Q: The target is a MobA-like NTP transferase domain-containing protein from Devosia: MTAPRRVVALVLAAGRATRFGSDKLRHPLNGRPLGEHIAVTLAELPLAARLAVCPAARRGLFAPYGFEVIDNPHPEQGMGVSLALGATRAIALDADALLVCLADMPFVTVAHLDALLAVRMPVVATTCDGTRSPPAVFARELLHELASLAGDQGARHLLKSAATVAAPADLVRDFDTPDDLG

The starting minibinder is: QYLLYGFTEAFIRTYNLEDLKKALEIVKLLQKRAKARGASKEIIEHREKAKKTIKVVIKERKKEEKAKKKKQ

In silico complex, binder last:
């Protein structure tokens, strides 16, 4: 019997919360902190590991869901640094694929993530109205390139050639301002 | 055959007491949901083992906290 594909999940949770006046990922949404929704969803999947890249203050959102937390004290340096930290750890964990999710997209479903994982192309991205975004899956052969990222441009380039799985707008809705939470 | 890297004993032992208490409630929830959807025996057994391990480590952390208070 062959070993299952080693999928490592990575939640990017280092983004600033200044528009909320407090940490937006801790703001309640449907009875749970905003950032914990993706954590619950990823805890349901059969994954080799679950990683979160975030400031130390956000550790408690992810660690109790079985996540390994990787500190990024400099979120101002861009999402590429957070992605590179996660990819570096995934390489050390012998990952076959890296599933990248954003902590401020709480409505991503298990079914959608399964669909992304099923495509088995080097890069698979979510698409909504022609825009490519996370959640996205990067195959093993891309992990060293991801680990070399220093800013946002490199990750965007990789998504340009991605295979896609369509999602409705509600599934990929992000939350940027207090008005988004109602 | 799934590799469940989260909630291994090594990983659980890195948690502080507050995280352990939250993790226990989360593992209980995930176990209940896994049983309801008919998840594999392997997943259910892994989460049962994780629950037992978390309870043991909580007991250890509480004993350590009592010992620290007596030294002060």
């Amino acid at each position: 019997m062959t070993a299952p594909r080693r999928v490592v999940a990575l939640v990017l949770a280092a983004g600033r919360a200044t528009r909320f006046g407090s940490d937006k990922l801790r703001h309640p949404l449907n009875g749970r902190p905003l950032g914990e929704h993706i954590a619950v969803t990823l805890a349901e999947l059969p994954l080799a590991a679950r990683l979160a890249v975030c400031p130390a203050a956000r550790r408690g959102l992810f660690a109790p869901y079985g996540f390994e937390v990787i500190d990024n004290p400099h979120p101002e340096q861009g999402m590429g640094v957070s992605l590179a930290l996660g990819a570096t750890r995934a390489i050390a964990l012998d990952a076959d694929a890296l599933l990248v999710c954003l902590a401020d997209m709480p409505f991503v479903t298990v079914a959608h993530l399964d669909a992304l994982l099923a495509v088995r192309m080097p890069v698979v991205a979510t698409t909504c109205d022609g825009t490519r975004s996370p959640p996205a899956v990067f195959a093993r052969e891309l992990l060293h390139e991801l680990a070399s990222l220093a800013g946002d441009q490199g990750a965007r380039h990789l998504l340009k050639s991605a295979a896609t799985v369509a999602a409705p707008a509600d599934l990929v809705r992000d939350f940027d301002t207090p008005d988004d939470l109602g | 055959q799934y590799l469940l890297y989260g909630f291994t004993e090594a990983f659980i032992r890195t948690y502080n007491l507050e995280d352990l208490k939250k993790a226990l409630e989360i593992v209980k929830l995930l176990q209940k949901r896994a049983k309801a959807r008919g998840a594999s025996k392997e997943i259910i057994e892994h989460r049962e083992k994780a629950k037992k391990t978390i309870k043991v480590v909580i007991k250890e952390r509480k004993k350590e906290e009592k010992a620290k208070k007596k030294k002060q």

A: All structures and binding effects here are computed predictions, not measurements.

Q: Would the binder with Phe7→Ile and Leu30→Ala bind better or worse than the start?

A: Far worse, by prediction. The binder's loop residue Phe7 rests against target Pro64, Tyr65 and Gly66, and Leu30, in helix 2, against target Ala43 and Glu44. The variant has no reliable pose. Smaller side chains may leave both patches underfilled, but neither swap can be blamed alone.

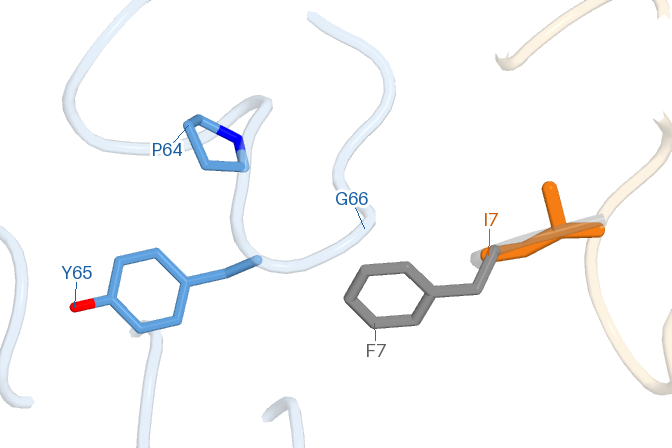
Phe7→Ile overlaid on the earlier pose, with the old side chain gray, the new one orange, and target Pro64, Tyr65 and Gly66 blue. Here and below, any dashes link polar atoms that lie close in one sampled model; only those that persist from model to model count as bonds in the text.

Q: What happens to affinity with Gly6→Tyr and Phe11→Arg?

A: Predicted affinity falls. Gly6, in a loop, grazes target Arg50 and Gly66, while Phe11, in helix 1, lies against target Glu68. The variant's placement is uncertain, so crowding and lost nonpolar packing are only possible explanations.

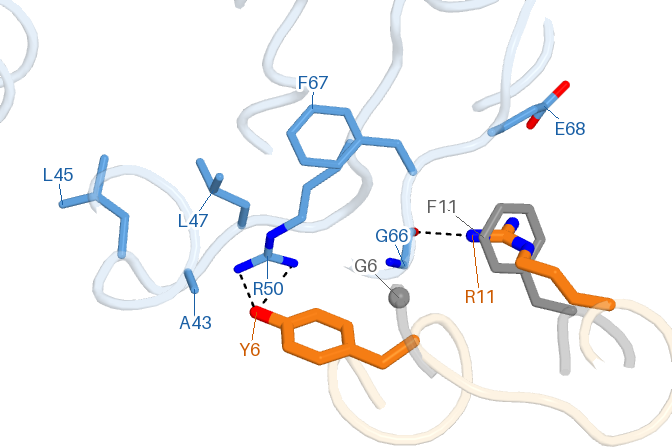
Gly6→Tyr and Phe11→Arg, with target residues including Arg50, Gly66 and Glu68.

Q: Is binding enhanced by Arg33→His?

A: No, predicted binding is diminished. Arg33, in helix 2, forms a salt bridge with target Glu44. The new contacts are unresolved, but histidine, shorter and mostly neutral, probably cannot keep that pairing.

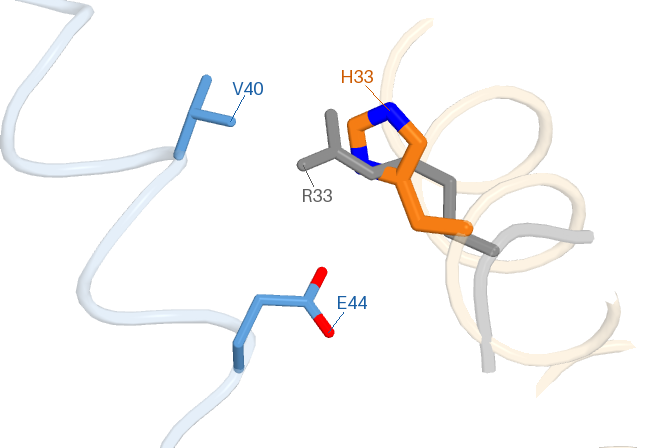
Arg33→His with target Val40 and Glu44.

Q: Would I regret ordering Tyr5→Ala with Lys22→Val?

A: Probably; modelled binding gets far worse. The loop's Tyr5 only brushes target Leu47, but Lys22, in helix 2, pairs with target Glu36, hydrogen-bonds to Gly60's backbone and leans on Pro64. Valine cannot make those polar links, a plausible cost, though the swaps come together and yield no dependable pose.

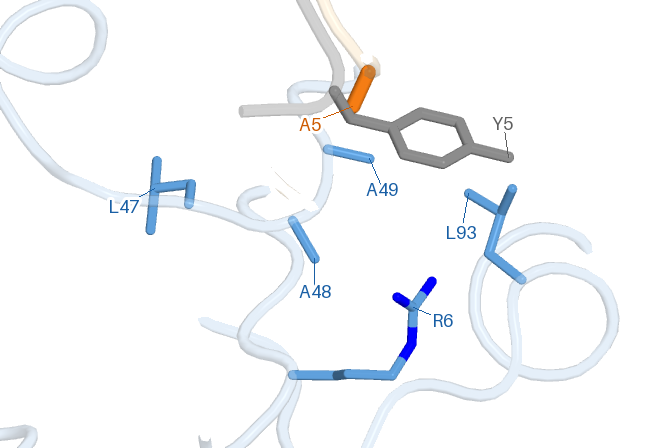
Tyr5→Ala, with target residues including Leu47 and Ala48.

Q: Would Phe11→Asp bind better or worse than the best design so far?

A: Worse, in the prediction. Phe11's ring gives way to a short acid beside the acidic target Glu68. Lost packing and charge repulsion are reasonable guesses, without a settled structure to confirm them.

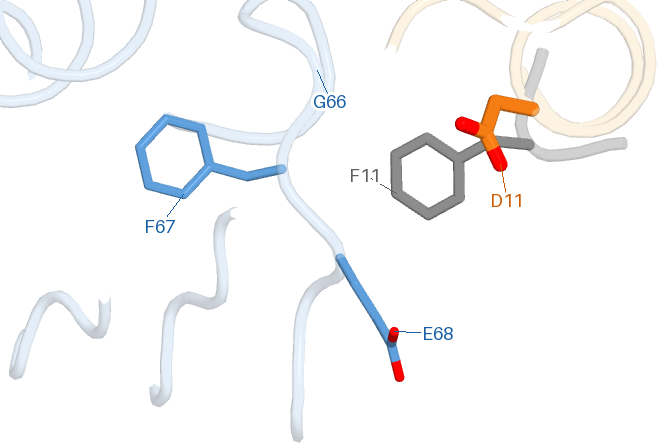
Phe11→Asp with target Gly66, Phe67 and Glu68.

Q: What do Tyr15→Gln and Lys22→Ile do to affinity?

A: Computed affinity falls. Tyr15, in a loop, sits against target Ala63 and hydrogen-bonds to its backbone. Glutamine may not reproduce that fit, and isoleucine lacks Lys22's charge for target Glu36. The variant cannot be placed confidently, and either swap could be responsible.

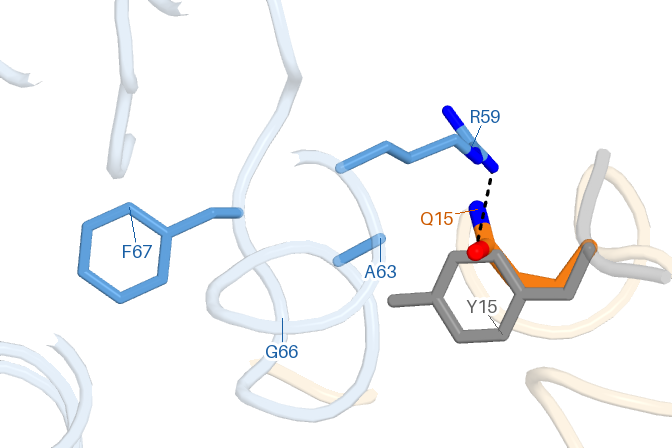
Tyr15→Gln with target Arg59, Ala63, Gly66 and Phe67.

Q: Does Leu3→Ile enhance binding?

A: No, predicted binding is essentially unaltered, so the start remains the best design so far. Either side chain at this loop position skims target Leu47 and Ala48, and isoleucine also brushes target Arg6. Such glancing contacts seem to matter little.

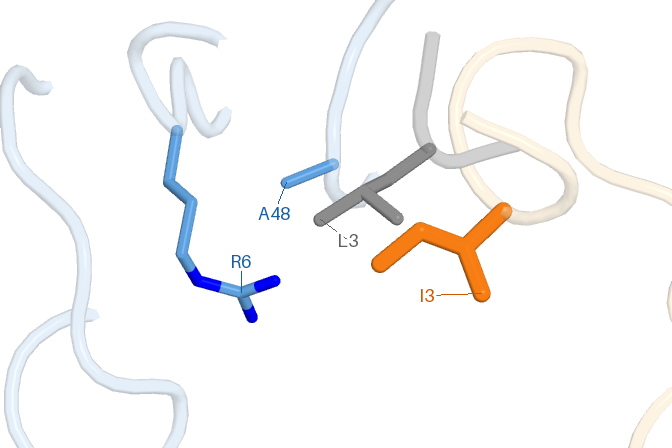
Leu3→Ile with target Arg6 and Ala48.

Q: Is Ile26→Arg a swap I'd regret?

A: Probably; binding is expected to worsen. Ile26, in helix 2, nestles against target Pro64 and Tyr65. A long, charged side chain likely suits those rings poorly, although its position is unresolved.

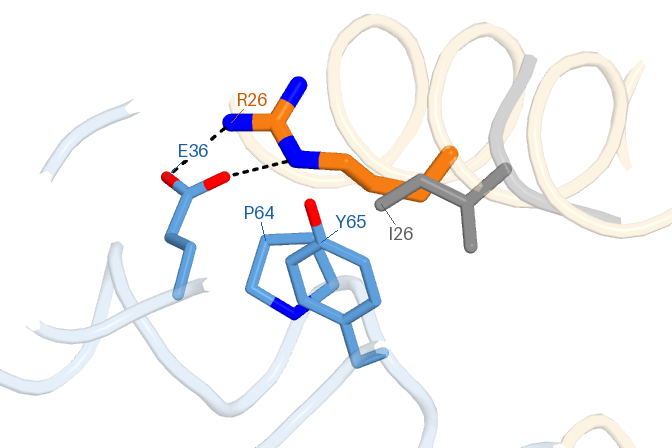
Ile26→Arg with target Glu36, Pro64 and Tyr65.

Q: Would Asp19→Glu bind better or worse?

A: Better, by prediction, and the swap is carried forward. At this helix 2 position, both acids form a salt bridge with target Arg59 and touch Pro64. Glutamate's extra reach may ease the pairing, but the unchanged contacts do not explain the gain.

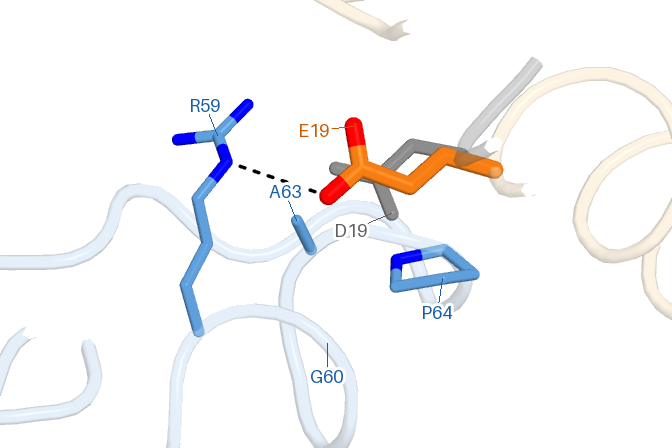
Asp19→Glu with target Arg59, Gly60, Ala63 and Pro64.

Q: What happens to affinity if Tyr5→Arg and Leu30→Phe are added?

A: Predicted affinity falls sharply. In the best design so far, Tyr5's backbone hydrogen-bonds to target Arg50; Arg5 loses this and merely grazes target Ala48. Phe30 keeps Leu30's contact with target Ala43 but loses Glu44, perhaps because the ring fits awkwardly. Either loss could matter.

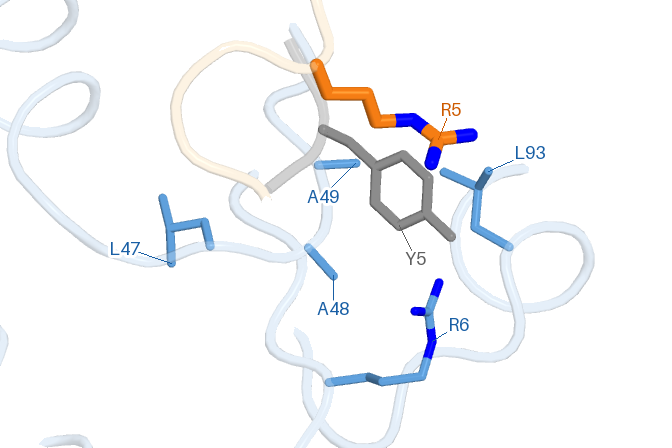
Tyr5→Arg, with target residues including Leu47 and Ala48.

Q: Is binding enhanced by Phe7→Leu with Ala23→Leu?

A: No, modelled binding is greatly diminished. Phe7 and Ala23, in helix 2, both meet target Pro64. Removing the ring may leave a gap, and enlarging alanine may crowd the proline, but no trustworthy pose emerges to check either idea.

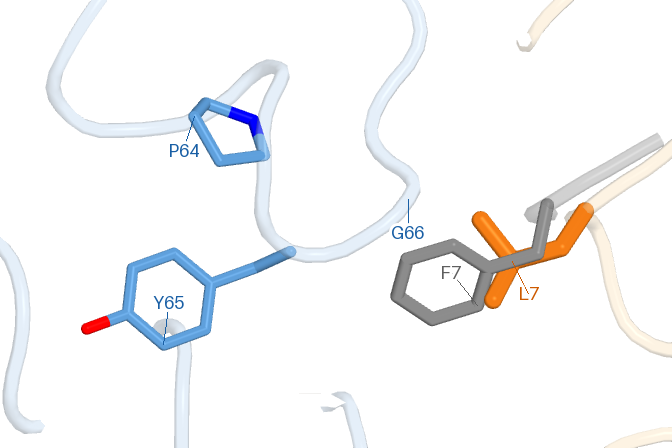
Phe7→Leu overlaid on the earlier pose, with target Pro64, Tyr65 and Gly66.

Q: Would I regret ordering Ile26→Leu?

A: Probably; predicted binding is far worse, and the variant's placement is unclear. Leucine matches isoleucine in size and nonpolar character but branches differently. With arginine also unfavorable, target Pro64 and Tyr65 appear to need a particular shape here.

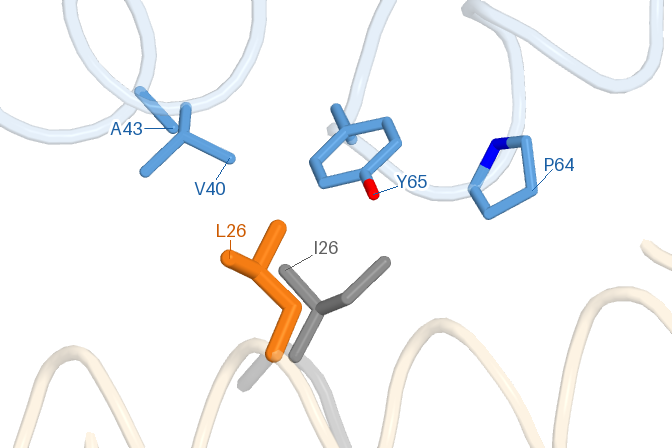
Ile26→Leu with target Val40, Ala43, Pro64 and Tyr65.

Q: Would Leu30→Arg with Arg33→Lys bind better or worse?

A: Far worse, as computed. This step puts a charge where Leu30 covers target Ala43 and Glu44, and shortens the side chain that bridges to Glu44. Either might disturb the patch, though the new contacts are unknown.

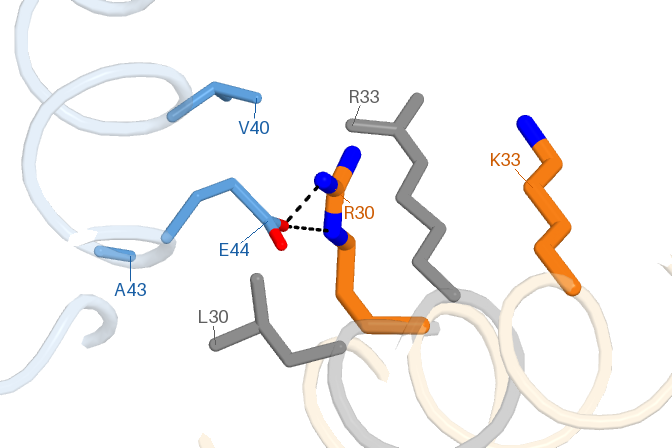
Leu30→Arg and Arg33→Lys with target Val40, Ala43 and Glu44.

Q: How does affinity respond to Tyr2→Met?

A: Predicted affinity holds steady, and the swap is not kept. Neither side chain at this loop position makes lasting contact with the target.

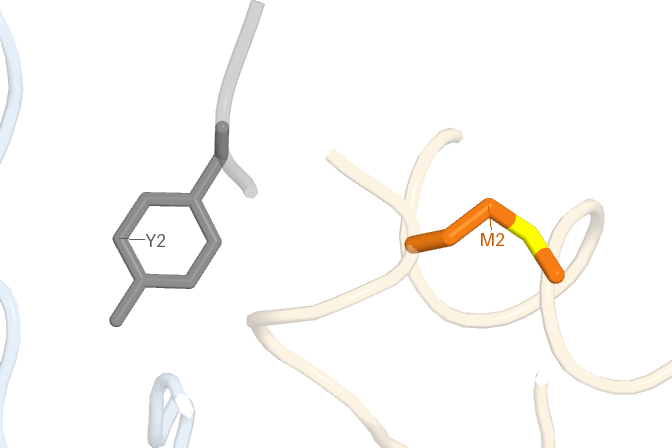
Tyr2→Met, with the old binder overlaid on the new pose and no target residue near enough to draw.

Q: Does Phe11→Leu enhance binding?

A: Yes, predicted binding is enhanced, and Leu11 joins Glu19 in the best design so far. Leucine keeps the contact with target Glu68 and adds Phe67, while the backbone of binder Thr14 gains a hydrogen bond to target Arg59. A compact nonpolar side chain may settle here better than a ring or a charge.

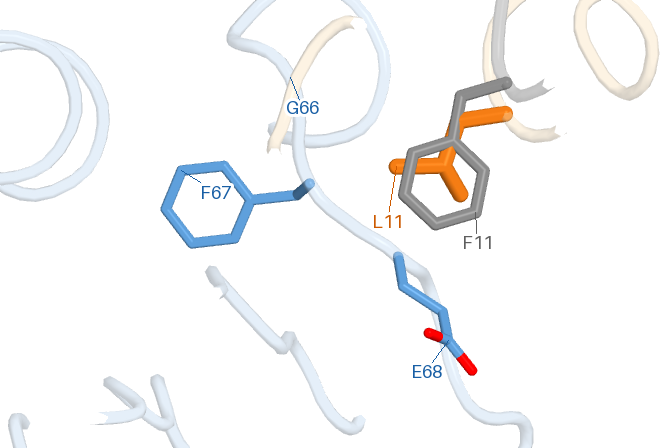
Phe11→Leu with target Gly66, Phe67 and Glu68.

Q: Would I regret ordering Phe7→Tyr with Arg47→Tyr?

A: No, predicted binding improves, and both are kept. Tyr7 preserves the packing against target Pro64, Tyr65 and Gly66 and adds hydrogen bonds to the Pro64 and Gly66 backbones. In binder helix 3, Tyr47 only brushes target Ala43, giving up Arg47's hydrogen bond to that residue's backbone.

Elsewhere, binder Tyr15 gains a hydrogen bond to target Phe67's backbone, Thr14 loses its bond to target Arg59, and Glu19 leaves target Pro64. Tyr7's hydroxyl could explain the gain, but this step does not separate the swaps.

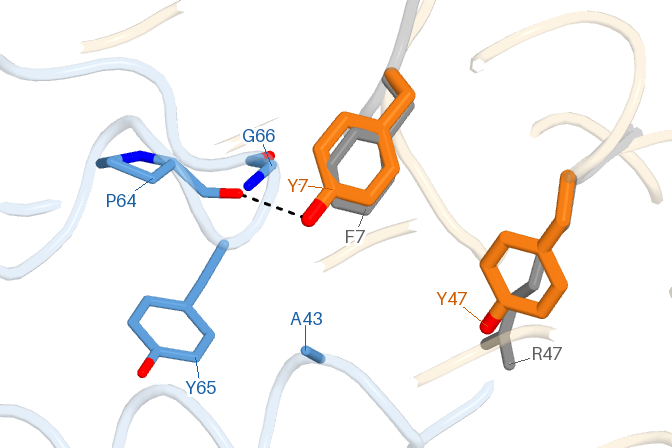
Phe7→Tyr and Arg47→Tyr with target Ala43, Pro64, Tyr65 and Gly66.

Q: Which design is best overall?

A: The one carrying Phe7→Tyr, Phe11→Leu, Asp19→Glu and Arg47→Tyr, with a confidently modelled interface and far better predicted binding than the start: QYLLYGYTEALIRTYNLEELKKALEIVKLLQKRAKARGASKEIIEHYEKAKKTIKVVIKERKKEEKAKKKKQ

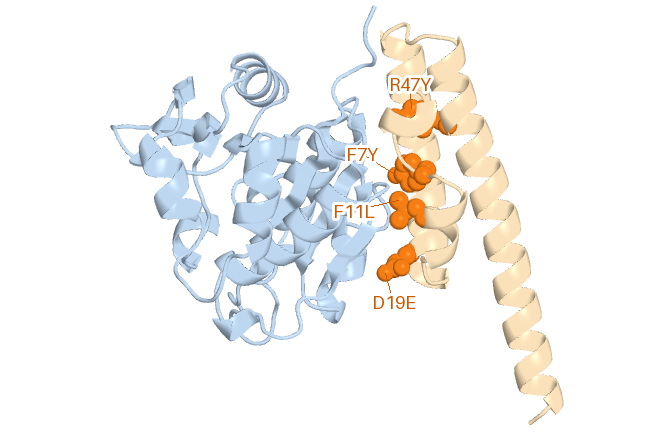
The final complex, with the target pale blue, the binder pale orange and side chains that differ from the start as orange spheres.

Q: What does this target want from a binder?

A: The predictions favor close packing along the target's Ala63 to Glu68 stretch. On the binder, that means tyrosines at 7 and 15 that also hydrogen-bond to the target backbone, leucine at 11, isoleucine at 26 and probably a small residue at 23. Around this core they favor complementary charges, with binder Glu19 facing target Arg59, Lys22 facing target Glu36, and Arg33 and Arg37 facing target Glu44, which binder Leu30 also covers along with Ala43.

They disfavor aspartate at binder position 11, arginine or even leucine at 26, and histidine at 33. Removing the ring at 7 or replacing Lys22, Ala23 or Leu30 also looks risky, though that evidence comes only from paired swaps.